The target is the GATase cobBQ-type domain of cobyric acid synthase from Saccharophagus degradans.

Target sequence: HLKIRVPVWQRISNHTDFDPLRLHPQVDFAFVGPGQSLEGADLIILPGTKNTIADLNFMRSQGWDTQLAKHLRYGGKVLGICGGLQMLGTALHDPHGIESPASSVNGLGYLDFETTFTQHKTLLNLQGELHINDKPVAISGYEIHAGLSTGPAFQRPIIYCEGQPEGCRSADDQIIATYWHGLFSQPSA

Starting minibinder: SMVEMIALLVADVNIKFFERGKPLTKSRWESLVEIAKILKDKELKEIFKNDIEKMKKYKLSKEEKKYIKEIEKILNQ

The two are predicted to dock like this:
Amino acid sequence: HLKIRVPVWQRISNHTDFDPLRLHPQVDFAFVGPGQSLEGADLIILPGTKNTIADLNFMRSQGWDTQLAKHLRYGGKVLGICGGLQMLGTALHDPHGIESPASSVNGLGYLDFETTFTQHKTLLNLQGELHINDKPVAISGYEIHAGLSTGPAFQRPIIYCEGQPEGCRSADDQIIATYWHGLFSQPSA
Amino acid sequence: SMVEMIALLVADVNIKFFERGKPLTKSRWESLVEIAKILKDKELKEIFKNDIEKMKKYKLSKEEKKYIKEIEKILNQ
């Protein structure tokens, strides 16, 4: 079976988006809780969170950062969604204390971008194309976030919405990331 | 389907890892076989078939050739 693991943050968001994976008979899906290991996966999905900085600290406290590095070293795939995308960058800045007291922290450092949290939240239903091996595949999703992510990593997007690029990927394509939620609830994809 | 898209994204990473000269573990080869079983959509299967064909350009071990034959058998069902 295809092994998919999702670490459970203390402030995890949108966890029901994973139901199509969790219920699929050919997918060995598990949420990974405190004290449990992320090792042995084909895909690790870093889910969304209501407090990215706090859950990045939590993730590190569980040693999941070290396990993620090992997963990547042995050819594993990573997908970061929303807050999970934000963790994968080089830095997170919360100058207005949106999530916690005003602070800046180092990200996991896998993707060359930084995130600054903003006071404005966006909610959009979206249609677009996911590019797999340069082949477009129709997808839908929705975007809910409070933050602006910028950096060279976004020169390699994974989704196009009305010609507008979204998301990013690592140079070796082992890591992909998007702000879009609900990817797994596609009626046609 | 969405599961098929995720499976193909995982396959893409495995294949690119292999193309960069890094051998796949047995577990990663077994994952490619499972992905072949997951794919039902003709367009997604064709993407995977093309990727598998690229792997055949490299020098393959006896065991790797066995996995590729198994994948091809499944994809051609």
């Amino acid at each position: 079976h295809l092994k998919i693991r999702v670490p459970v943050w203390q402030r995890i968001s949108n966890h029901t988006d994973f139901d199509p994976l969790r219920l699929h008979p050919q997918v060995d899906f598990a949420f990974v809780g405190p004290g449990q290991s992320l090792e042995g996966a084909d895909l690790i999905i870093l889910p969304g969170t209501k407090n990215t900085i706090a859950d990045l600290n939590f993730m590190r406290s569980q040693g999941w950062d070290t396990q993620l590095a090992k997963h990547l070293r042995y050819g594993g795939k990573v997908l970061g969604i929303c807050g999970g995308l934000q963790m994968l960058g080089t830095a997170l800045h919360d100058p207005h204390g949106i999530e916690s007291p005003a602070s800046s922290v180092n990200g996991l450092g896998y993707l060359d971008f930084e995130t600054t949290f903003t006071q404005h939240k966006t909610l959009l239903n979206l249609q677009g194309e996911l590019h797999i091996n340069d082949k477009p595949v129709a997808i839908s999703g929705y975007e809910i976030h409070a933050g602006l992510s910028t950096g060279p990593a976004f020169q390699r997007p994974i989704i196009y919405c009305e010609g507008q690029p979204e998301g990013c990927r690592s140079a070796d394509d082992q890591i992909i990331a998007t702000y879009w939620h609900g990817l797994f609830s596609q009626p046609s994809a | 389907s969405m599961v098929e898209m995720i499976a193909l994204l995982v396959a893409d990473v495995n294949i690119k890892f292999f193309e960069r000269g890094k051998p796949l573990t047995k577990s990663r080869w077994e994952s490619l076989v499972e992905i072949a079983k997951i794919l039902k959509d003709k367009e997604l299967k064709e993407i995977f078939k093309n990727d598998i064909e690229k792997m055949k350009k490299y020098k393959l071990s006896k065991e790797e050739k066995k996995y590729i034959k198994e994948i091809e058998k499944i994809l051609n069902q």

Every structure here is modelled, and every binding outcome is a prediction drawn from those models, not a measurement.

Step 1 mutates binder Val10 to Tyr in helix 1, and Glu34 to Leu and Lys37 to Arg in helix 2. On the target, Val10 touches Leu2, Leu43 and Lys77, Glu34 touches His1, and Lys37 grazes Gln26. Introduced together, the mutations have little effect on predicted binding, and the starting design remains the parent. The pose shifts, Tyr10 trades target Leu43 for Asp42, and Leu34 adds target Leu2. Gains and losses may cancel.

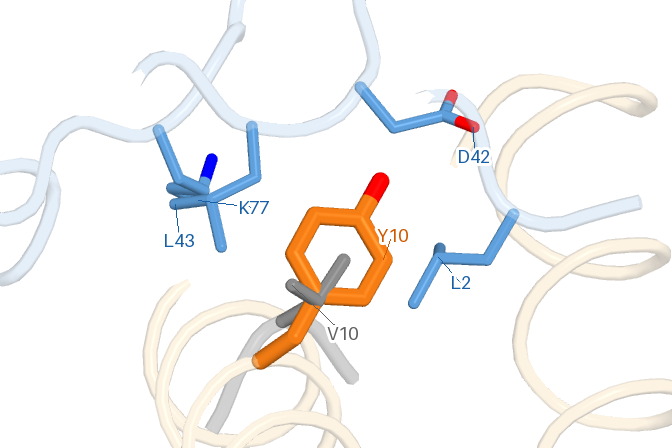
Val10 (gray) to Tyr (orange), with target Leu2, Asp42, Leu43 and Lys77 in blue. The close-ups each come from a single predicted structure, whose polar contacts are dashed; the text goes by what most predictions agree on, which may be fewer bonds.

Step 2 changes Val13 to Glu and Lys16 to Tyr in helix 1, and Asp51 to Ser in helix 3. Val13 rests against target Lys77 and Gln174, Lys16 forms a salt bridge with target Asp173, and Asp51 hydrogen-bonds to target Asn133. The set is worth a look because it sharply impairs predicted binding. The model cannot place the binder reliably, so lost polar pairing is only a possible cause.

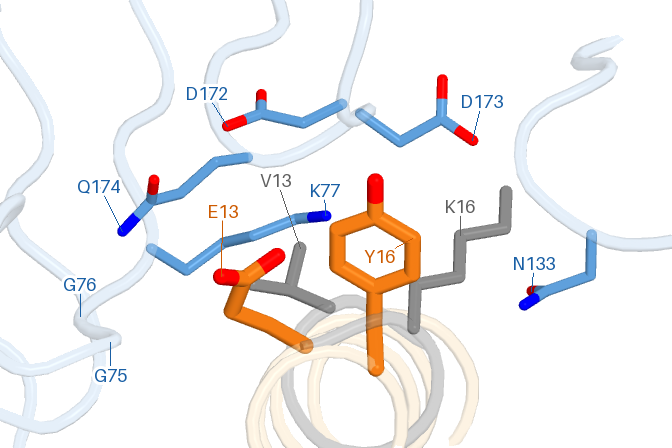
Val13 to Glu and Lys16 to Tyr, near target Lys77, Asp173 and Gln174.

Step 3 takes Met2 to Val, early in helix 1, with Val10 to Glu and Glu34 to His. Met2 lies on target Phe184 and Gln186, Val10 on target Leu2, Leu43 and Lys77, and Glu34 on target His1. Carrying these, the binder forms a far weaker predicted interaction than the parent. No dependable pose emerges. Shortening Met2 or putting a charge beside target leucines could each be costly.

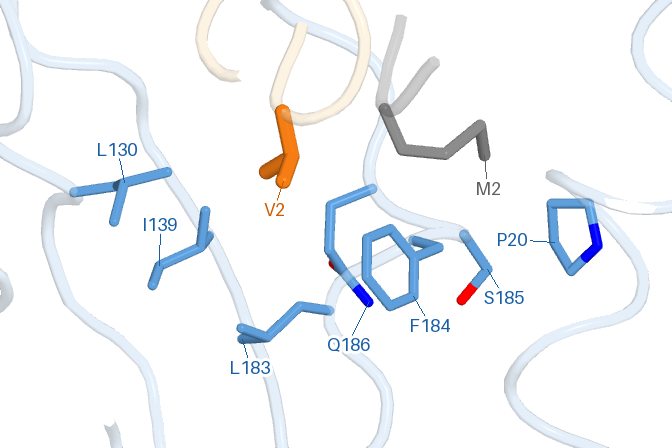
Met2 to Val, near target Ile139, Leu183, Phe184 and Gln186.

Step 4 changes Ile6 to Leu in helix 1, where the isoleucine touches target Phe184. As I read it, this is a predicted gain for binding, and it becomes the parent. Leu6 keeps that contact and adds target Leu21 and Leu43. Moving the branch farther from the backbone probably fits this hydrophobic patch better.

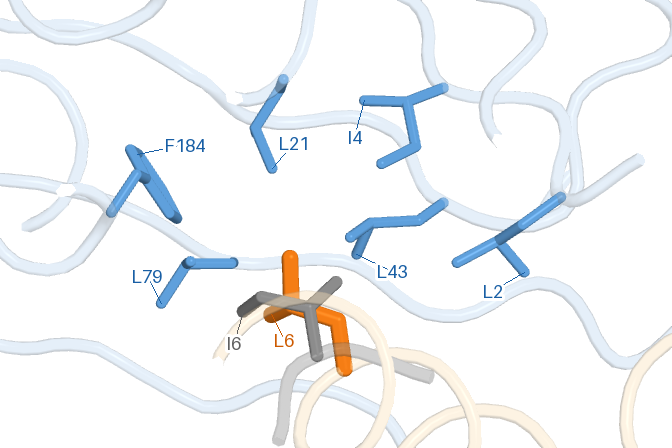
Ile6 to Leu, among target Leu21, Leu43 and Phe184.

Step 5 combines Met2 to Leu, Glu34 to Gln and Asp41 to Phe. Met2 touches target Phe184 and Gln186, Glu34 hydrogen-bonds to the target His1 backbone, and Asp41, in a binder loop, has no lasting partner. Predicted binding verdict: much worsened. Leu2 meets target Leu183 and Phe184, Gln34 keeps the backbone bond, and Phe41 reaches target Ser188. Binder Met5 loses target Ile132, so helix 1 may sit less well.

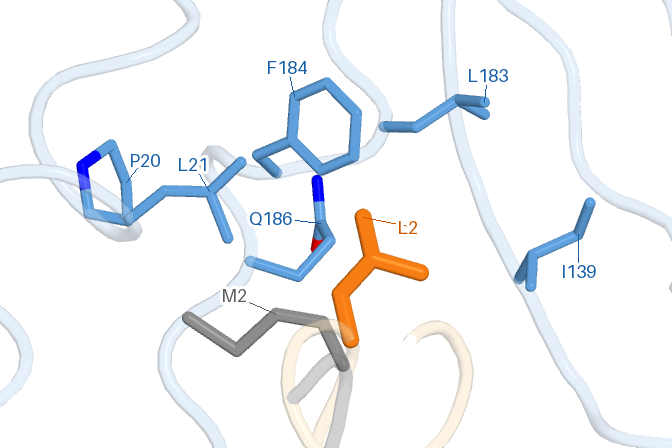
Met2 to Leu, near target Leu183, Phe184 and Gln186.

Step 6 mutates Met5 to Ile in helix 1, where methionine spans target Ile132, Val137 and Ile139. Think of it as neutral for predicted binding, so the parent stays. Ile5 retains only Val137, while binder Leu9 picks up target Leu130 and Ile176, perhaps compensating.

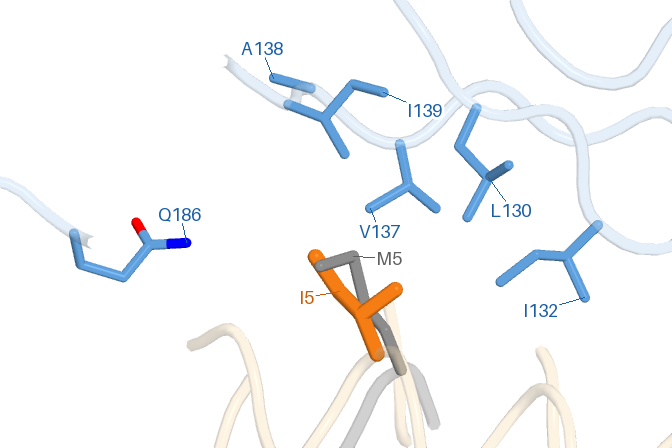
Met5 to Ile, beside target Ile132, Val137 and Ile139.

Step 7 changes Met5 to Val, Val13 to Ser and Phe17 to Trp along helix 1. Met5 touches target Ile132, Val137 and Ile139, Val13 touches target Lys77 and Gln174, and Phe17 covers target Arg73, Tyr74 and Gly75. In this binder the trio improves predicted binding and is carried forward. Val5 meets target Leu130, Ser13 hydrogen-bonds to target Gln174, and Trp17 lies on target Tyr74, Gly75 and Gln174. The new polar bonding may help, but no mutation is isolated.

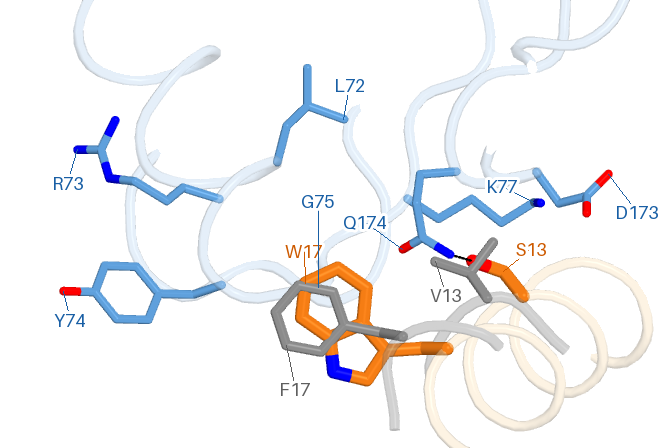
Phe17 to Trp and Val13 to Ser, near target Tyr74, Lys77 and Gln174.

Step 8 tries Ser1 to Tyr, Trp17 to Asn and Ile47 to Ala. Terminal Ser1 shares a backbone hydrogen bond with target Ala189, Trp17 covers target Tyr74, Gly75 and Gln174, and Ile47 in helix 3 touches target Lys135. The combination deserves a note because predicted binding falls steeply. Tyr1 finds target Val137 and Gln186, and Ala47 hardly reaches its old partner. Asn17 bonds to the target Gly75 backbone but leaves Tyr74. Lost nonpolar packing plausibly outweighs the additions.

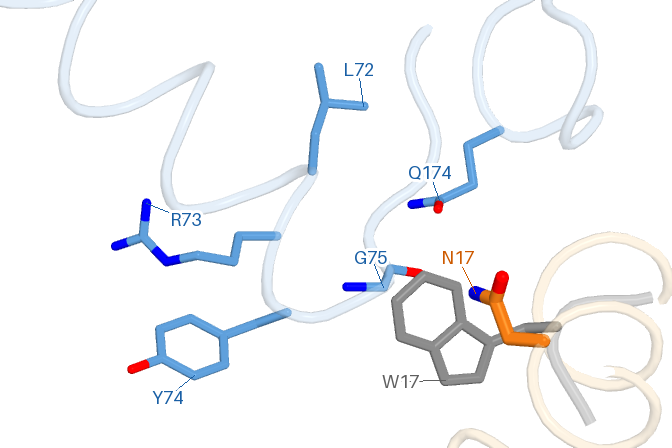
Trp17 to Asn, beside target Tyr74, Gly75 and Gln174.

Step 9 takes Ser1 to Gln, Val10 to Trp and Trp17 to Met. In the parent, Ser1 bonds to target Ala189, Val10 touches target Leu43, and Trp17 covers target Tyr74, Gly75 and Gln174. With these mutations, the modelled interaction is far weaker than the parent's. Gln1 adds target Ser188, Trp10 moves onto target Leu2, Asp42 and Lys77, and Met17 keeps only Gln174. Losing the aromatic contact with target Tyr74 is again a suspect, though the bulk of Trp10 may contribute.

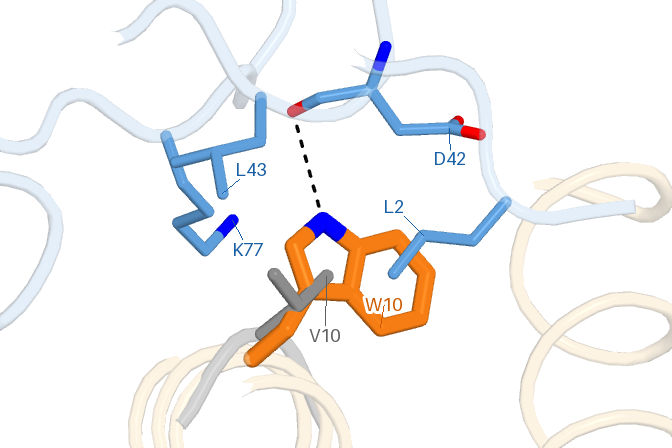
Val10 to Trp, near target Leu2, Asp42, Leu43 and Lys77.

Step 10 changes Ser13 to Asn, Trp17 to Phe and Arg20 to Leu, all in helix 1. Ser13 bonds to target Gln174, which Trp17 touches along with Tyr74 and Gly75. Arg20 bonds to the backbones of target Ala171 and Asp172 and pairs with Asp173. To my eye this is a gain for predicted binding, and all three enter the parent. Asn13 hydrogen-bonds to the target Gly75 backbone, Phe17 keeps Tyr74 and Gly75, and Leu20 has no persistent contact. The asparagine bond may help, and the arginine's contacts appear dispensable here.

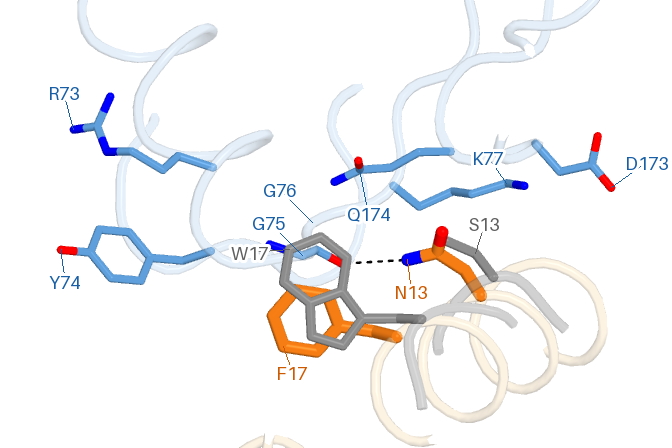
Ser13 to Asn and Trp17 to Phe, near target Tyr74, Gly75 and Gln174.

Step 11 shortens Ile35 to Val in helix 2, where it touches target Leu2. Computed binding verdict: steady, with the parent retained. Val35 only grazes that leucine, suggesting that the extra methylene contributes little.

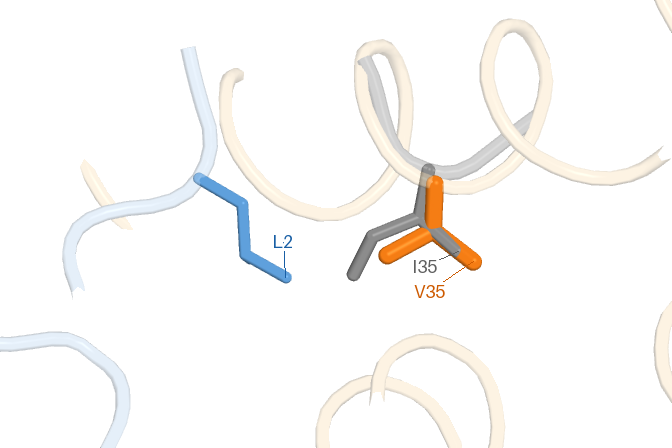
Ile35 to Val, beside target Leu2.

Step 12 mutates Ser31 to Asn in helix 2, where serine hydrogen-bonds to target Asp42. Consider it a slight downgrade to predicted binding. Asn31 keeps the bond, but binder Met2, Val5 and Leu9 lose target Ile139, Val137 and Leu130, respectively. The longer side chain may nudge the binder off those strands.

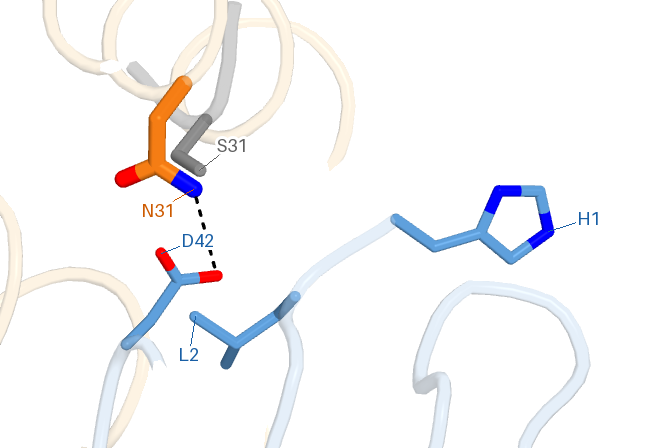
Ser31 to Asn, near target His1, Leu2 and Asp42.

Step 13 combines Lys16 to Arg, Arg28 to Leu and Ser31 to His. Lys16 engages target Asn133 and Asp173. Arg28, in helix 2, bonds to the target Ala41 backbone and forms a salt bridge with target Asp42, also the partner of Ser31. Once introduced, the mutations greatly impair modelled binding. Arg16 moves to target Ala171 and Asp172, His31 keeps its hydrogen bond, and Leu28 disengages. Losing the Arg28 charge pair is a likely cost, though it is not tested alone.

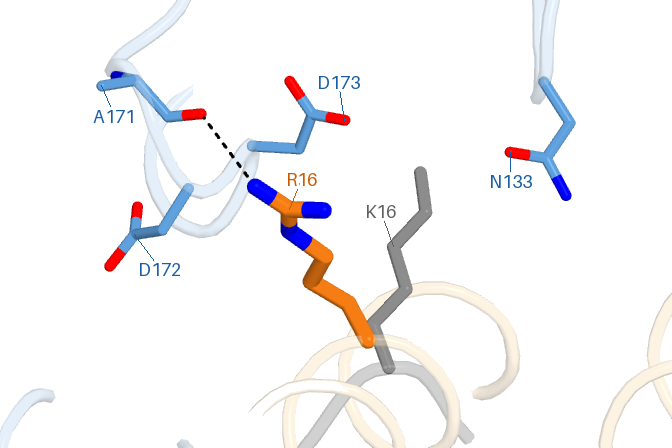
Lys16 to Arg, near target Asn133, Ala171, Asp172 and Asp173.

Step 14 changes Leu9 to Ile in helix 1, facing target Leu130, Ile132 and Ile176. It merits a look because it hardly moves predicted binding, and the parent stays. Ile9 keeps those partners and adds target Lys77, so either isomer seems to cover the patch.

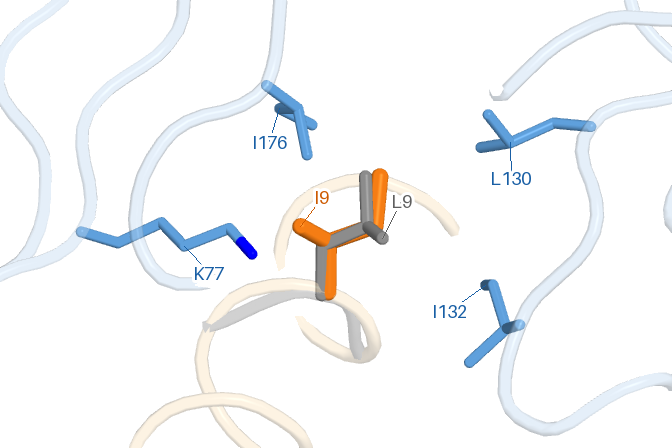
Leu9 to Ile, among target Lys77, Leu130, Ile132 and Ile176.

Step 15 takes Val5 to Ile, Leu6 to Ile and Lys54 to Glu. Val5 touches target Val137, Leu6 touches target Leu21, Leu43 and Phe184, and Lys54 in helix 3 brushes target Asn133. Bearing these, the binder is expected to interact more weakly than the parent. Ile5 keeps its partner, Glu54 has none, and Ile6 loses Leu43. Together with step 4, this points to position 6 as the probable cause.

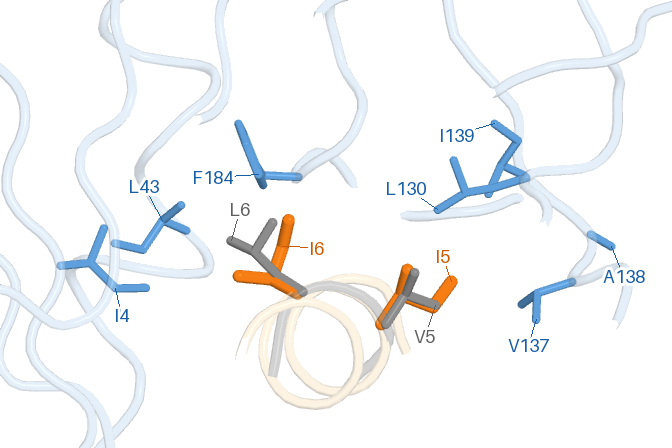
Leu6 to Ile and Val5 to Ile, near target Leu43, Val137 and Phe184.

Step 16 changes Asp12 to Gln, Asn13 to Glu and Lys16 to Arg in helix 1. Asp12 contacts target Ile132 and Asn133, Asn13 bonds to target Gly75, and Lys16 engages target Asn133 and Asp173. I see a non-event for predicted binding, and none is kept. Gln12 still bonds to Asn133, Glu13 loses the backbone bond, and Arg16 pairs with target Asp172. Glutamate at 13 is tolerated in this setting, so it need not explain step 2.

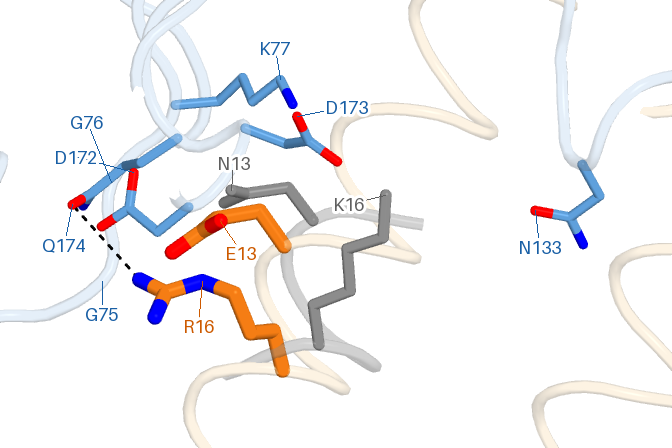
Asn13 to Glu and Lys16 to Arg, near target Lys77, Asp172 and Gln174.

Step 17 tries Asn13 to Ser, Leu20 to Arg and Asp41 to Pro. Asn13 contacts target Gly75, Lys77 and Gln174, while the other two lack stable partners. Verdict on modelled binding: steady, leaving the parent unchanged. Ser13 keeps only Lys77, Arg20 bonds to target Asp172 and Gln174, and Pro41 stays unengaged. The polar gains and losses may balance.

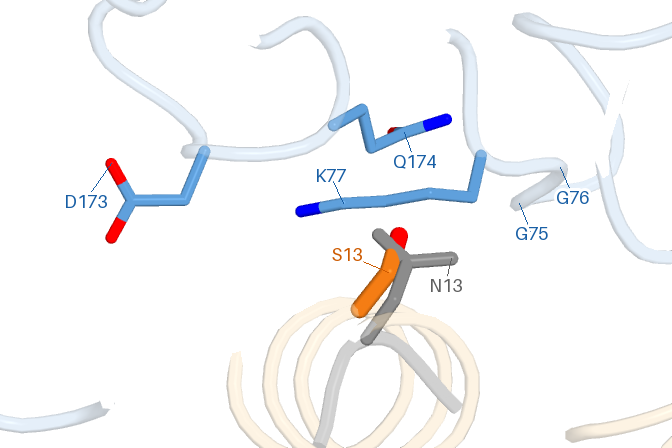
Asn13 to Ser, near target Gly75, Lys77 and Gln174.

Step 18 mutates Ile38 to Leu in helix 2, against target Leu2 and Gln26. Treat it as neutral for predicted binding, and it is not adopted. Leu38 swaps target Leu2 for His24 while keeping Gln26, apparently an even trade.

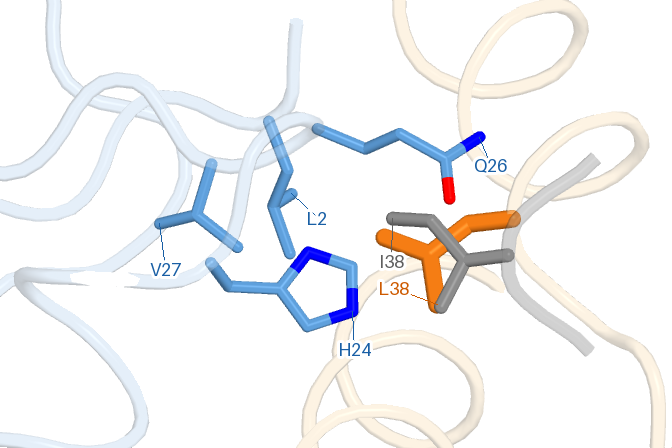
Ile38 to Leu, near target Leu2, His24 and Gln26.

Step 19 changes Glu34 to Asn, where glutamate leans on target His1. Placed in this binder, the mutation has no appreciable effect on predicted binding, and the parent stands. Asn34 touches the same histidine, which suggests that the contact needs no negative charge.

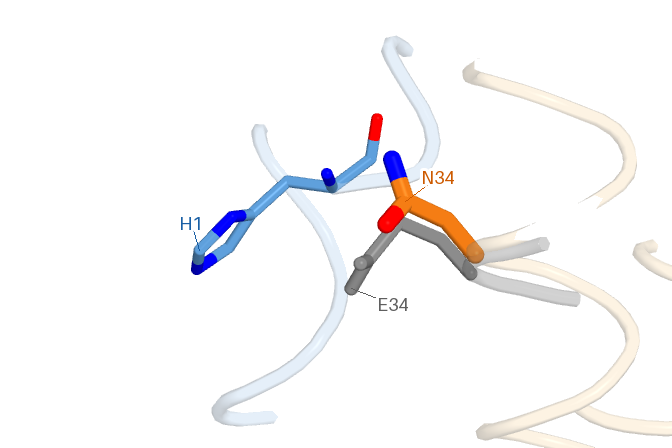
Glu34 to Asn, beside target His1.

The best design is the parent from step 10, predicted to bind far better than the start, with a confidently modelled interface. Its net mutations are Met5 to Val, Ile6 to Leu, Val13 to Asn and Arg20 to Leu.

Final sequence: SMVEVLALLVADNNIKFFELGKPLTKSRWESLVEIAKILKDKELKEIFKNDIEKMKKYKLSKEEKKYIKEIEKILNQ

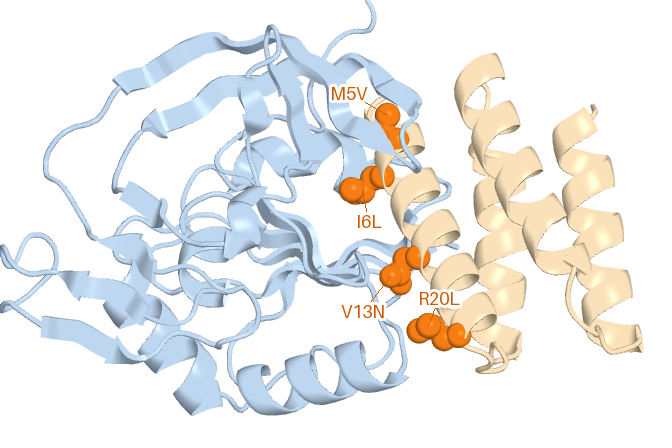
The final complex, with the target pale blue, the binder pale orange and side chains that differ from the start as orange spheres.

Against this target, the predictions favor a binder with a hydrophobic face on helix 1. The clearest preference is leucine over isoleucine at position 6, against target Leu21, Leu43 and Phe184. Binder positions 5 and 9 accept more than one aliphatic shape along the target's strands. Methionine at 2, beside target Phe184, and an aromatic ring at 17, on target Tyr74, look worth keeping, although their replacements always come with other mutations. Valine serves at 10, where tyrosine is tolerated but sets containing glutamate or tryptophan fare badly.

Around that face, the predictions favor polar partners: a small hydrogen-bonding residue at 13, a positive charge at 16 near target Asp172 and Asp173, and binder Arg28 with a compact Ser31 at target Asp42. Conservative mutations at binder positions 34, 35 and 38 matter little. The models argue against giving up hydrophobic coverage or the Arg28 salt bridge, even when new contacts appear at the edges.